Client: The target is a response regulator: MTHAQNHTILLAEDDRSAREVTALVLEAEGYHVITTSNGTRALNILLQDATIGLLVSDIHMPGGIDGIELAQRVQMNRQIRIMLISADPRGSFAYFPENVTFLSKPYDRRALLGAVGGLLHGALM

The starting nanobody is: QLQLVESGGGLVQAGGSMRLSCAASGFTIDYYVGWHRQAPGKQRELVAKIWGDSTSYDDSVKGRFTISRDNTKNTVYLQMNSLKVEDTAVYYCAALPKENDPFRGYWGQGTQVTVSS

Consultant: Every structure and outcome here is a computed prediction, with nothing measured in a lab.

Client: Numbering sequentially along each chain, binder P102 in CDR3 rests against target Y107, D108 and R109. P102F would impair recognition. True?

Consultant: True, predicted recognition is impaired. The mutant has no reliable placement, perhaps because phenylalanine is too bulky or lacks proline's restraint on the loop.

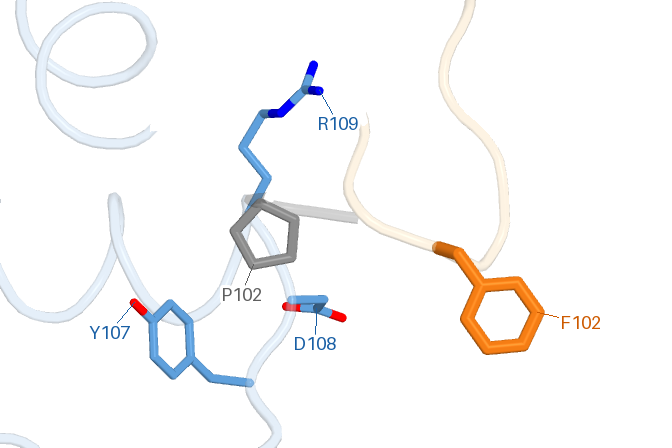
P102F overlaid on the reference pose, with the old side chain gray, the new one orange, and target Y107, D108 and R109 blue. Only one of the repeated predictions is pictured each time, with dashes for its possible hydrogen bonds; the text counts only contacts that most of the models share.

Client: Would P102N, at that same contact, compromise the binder's hold?

Consultant: Yes, it likely would. Again no dependable pose emerges. Since a small polar residue also fails, proline's shape and rigidity probably matter. P102 stays.

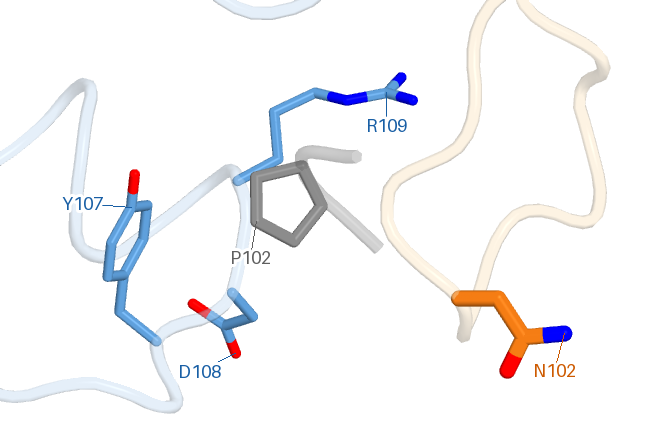
P102N overlaid on the reference pose beside target Y107, D108 and R109.

Client: Binder W51 in CDR2 makes no consistent target contact. Before I order W51V, does it hurt binding?

Consultant: No, it is predicted to help greatly. Valine only grazes target A28, which hardly explains the gain; removing the bulky ring may let the binder seat better. This mutant becomes the reference.

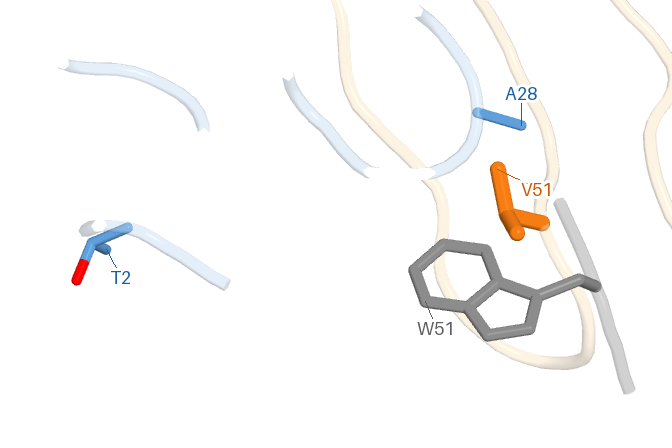
W51V with target T2 and A28.

Client: Binder F103 in CDR3 lies against target A18. Would you expect F103Y to destabilise the complex?

Consultant: No, stability likely stays about the same. Tyrosine keeps that contact and adds a hydrogen bond to target Y107, which may only repay the cost of taking its hydroxyl out of water. F103 stays.

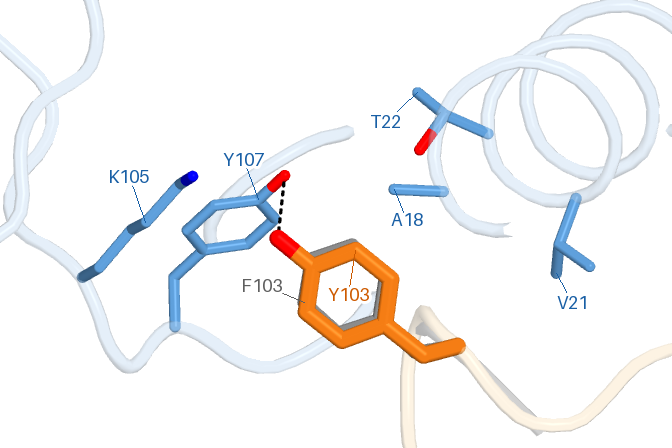
F103Y among target A18, V21, T22 and Y107.

Client: Binder N100 in CDR3 packs against target D108 and hydrogen-bonds to it and to the backbone of R109 and R110. My colleague thinks N100Q binds more poorly than the reference. Does it?

Consultant: Yes, predicted binding is far poorer, and the mutant cannot be placed with confidence. The extra methylene probably pushes the amide past its partners.

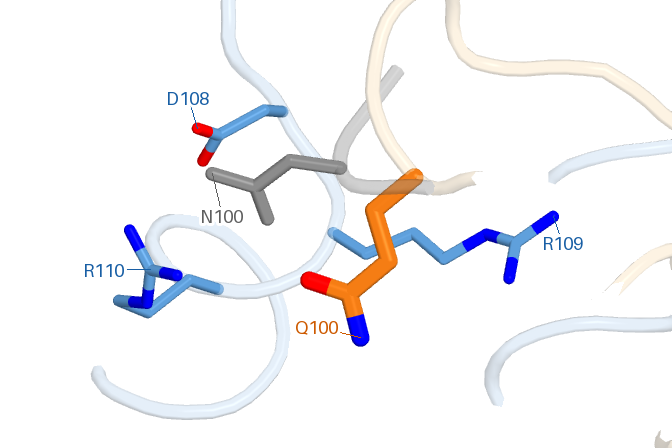
N100Q beside target D108, R109 and R110.

Client: Binder D101 in CDR3 hydrogen-bonds through its backbone to target R109. Is the binder worse after D101W?

Consultant: Yes, it is expected to bind worse. Tryptophan instead lies against target P106 and D108. Binder Y31 and K98 gain contacts with target R109, and binder F103 with target V21. However, binder N100 loses its backbone-to-backbone bond with target R109, and binder P102 leaves target Y107 and D108. The loop seems to rearrange at the expense of more valuable contacts.

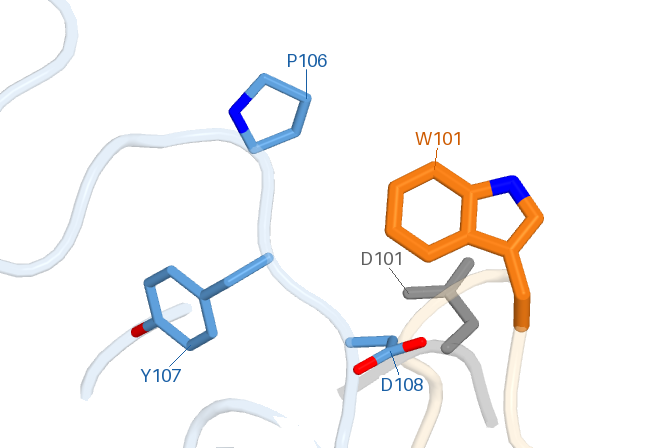
D101W beside target P106, Y107 and D108.

Client: Binder L96 in CDR3 sits against L24 and V25 on a target helix. L96F would impair recognition. True?

Consultant: True, modelled recognition falls sharply, with no trustworthy pose. The aromatic ring is probably too large for this hydrophobic spot.

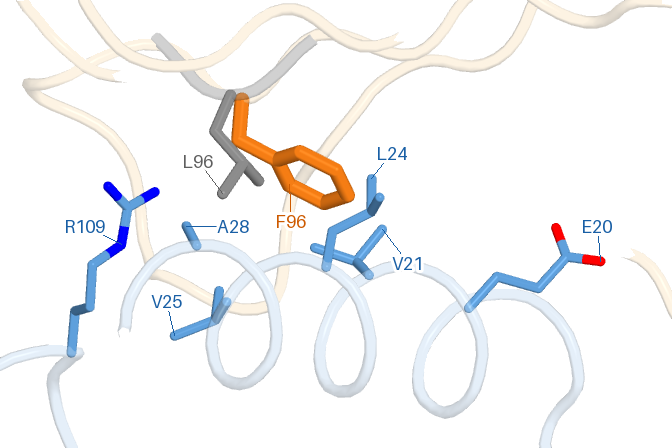
L96F overlaid on the reference pose near target V21, L24, V25 and R109.

Client: Would L96M, facing the same pair, compromise the hold?

Consultant: Yes, likely severely. Its placement is also uncertain. Methionine is hydrophobic and flexible, so the two failures suggest a need for leucine's branched shape. L96 stays.

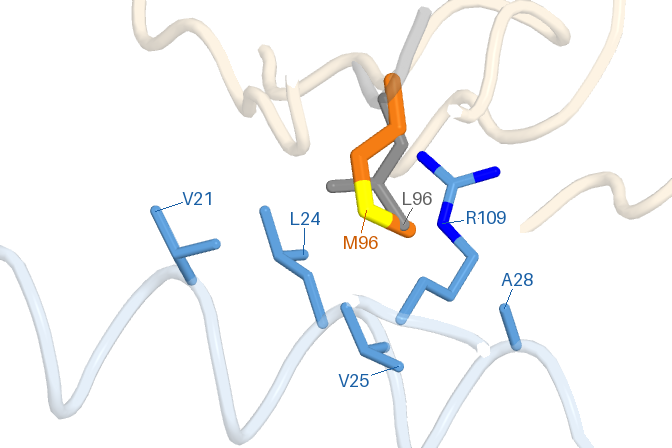
L96M near target V21, L24, V25 and R109.

Client: Binder Y32 in CDR1 touches target L24 and A28. Before Y32F goes on the order sheet, does it hurt binding?

Consultant: No, it helps predicted binding. The ring keeps both contacts, while target E27 gains a hydrogen bond from binder H36 and packing from binder L46, both in the framework. Losing the hydroxyl probably suits this nonpolar patch and lets the framework settle closer. Y32F joins W51V in the reference.

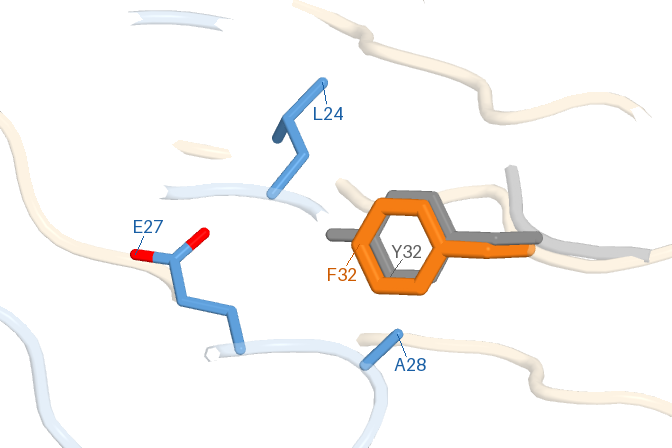
Y32F with target L24, E27 and A28.

Client: The backbone of binder E99 in CDR3 hydrogen-bonds to target R109. Would you expect E99T to destabilise the complex?

Consultant: No, the complex is likely stabilised. Threonine makes the same bond, so the contacts don't explain why. Less negative charge near target D108 is one possibility. The reference now carries E99T too.

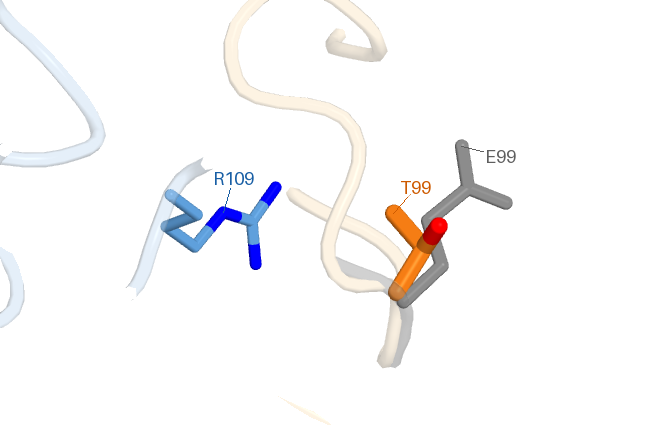
E99T beside target R109.

Client: Binder P97 in CDR3 also bonds to target R109 through its backbone. Is P97L a poorer binder than the reference, as my colleague thinks?

Consultant: Yes, much poorer in the prediction. The bond survives, so the contacts offer no explanation. Proline may be bracing the loop in its binding shape.

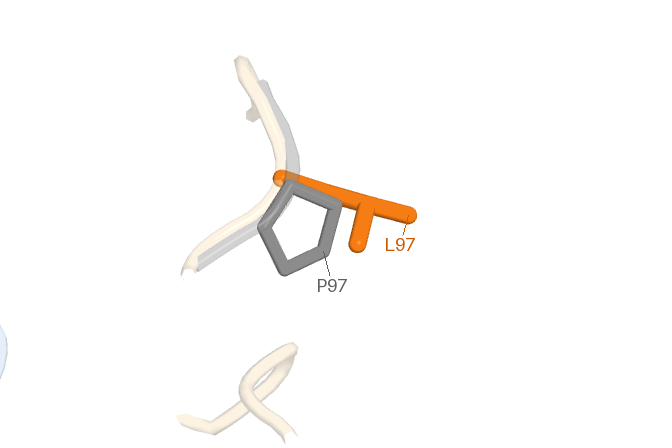
P97L, with no target residue close enough to be drawn.

Client: Binder Y31 in CDR1 leans on target A28. Is the binder worse than the reference after Y31Q?

Consultant: Yes, it is predicted to bind far worse. No convincing pose emerges, possibly because a flexible amide cannot replace the ring's flat packing surface.

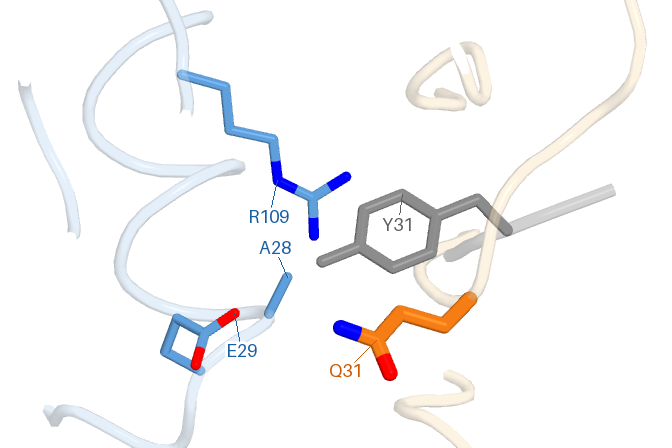
Y31Q near target A28, E29 and R109.

Client: Binder G105 in CDR3 just brushes target V21. G105I would impair recognition. True?

Consultant: True, computed recognition drops steeply, and the binder's position becomes uncertain. There may be no room for isoleucine, or the loop may need backbone angles that favor glycine.

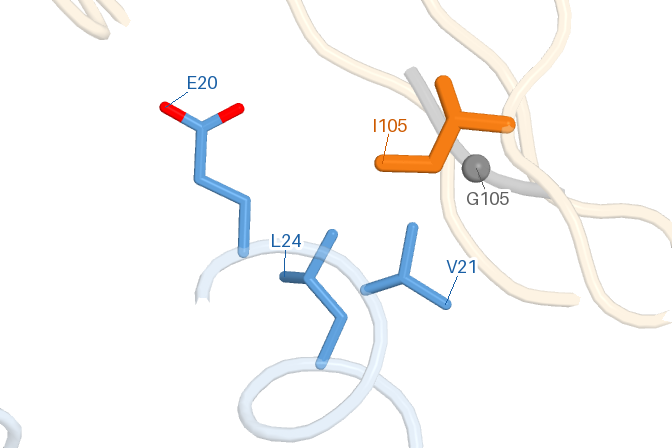
G105I near target E20, V21 and L24.

Client: Back at binder Y31, against target A28, would Y31E compromise the hold?

Consultant: Yes, likely by a wide margin. Glutamate makes no lasting target contact. It lacks the ring, and target E29 may repel its charge.

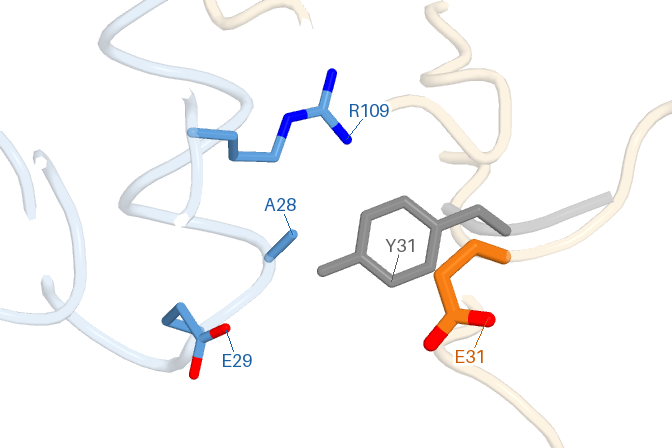
Y31E near target A28, E29 and R109.

Client: Before I order Y31H at that same contact, does it hurt binding?

Consultant: Yes, predicted binding suffers, though less than with glutamine or glutamate. Histidine only skims target A28 and R109. Its smaller ring probably recovers part of tyrosine's packing. Y31 stays.

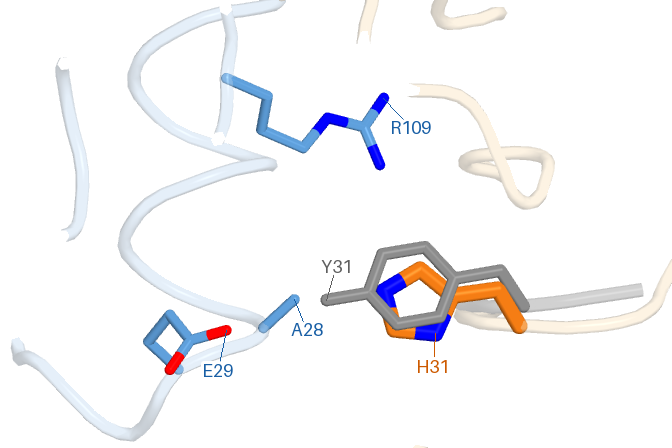
Y31H near target A28, E29 and R109.

Client: Which design is best overall?

Consultant: The one carrying W51V, Y32F and E99T, predicted to bind far better than the start: QLQLVESGGGLVQAGGSMRLSCAASGFTIDYFVGWHRQAPGKQRELVAKIVGDSTSYDDSVKGRFTISRDNTKNTVYLQMNSLKVEDTAVYYCAALPKTNDPFRGYWGQGTQVTVSS

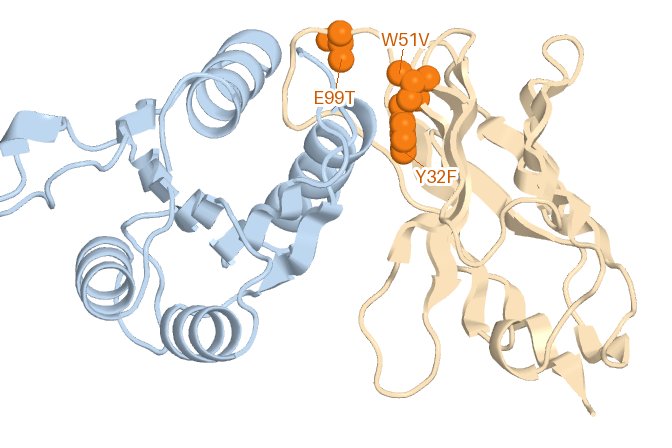
The final complex, with the target pale blue, the binder pale orange, and side chains that differ from the start as orange spheres.

Client: So what does this target want from a binder?

Consultant: The predictions favor closely fitted nonpolar packing on the target helix bearing L24, V25 and A28. On the binder, that means tyrosine at 31, phenylalanine at 32 and leucine at 96, with valine preferred to tryptophan at 51 and glycine kept at 105. Polar framework contacts accompany this patch, including binder R44's salt bridge to target E20 and binder H36's hydrogen bond to target E27.

They also favor a CDR3 shaped to meet target Y107 through R110 and offer backbone hydrogen bonds to R109. That loop does best with prolines at 97 and 102, asparagine's short amide at 100 and threonine at 99, while either phenylalanine or tyrosine serves at 103. They argue against replacing those prolines, adding bulk at 100, 101 or 105, reshaping the leucine at 96, or giving up the tyrosine ring at 31.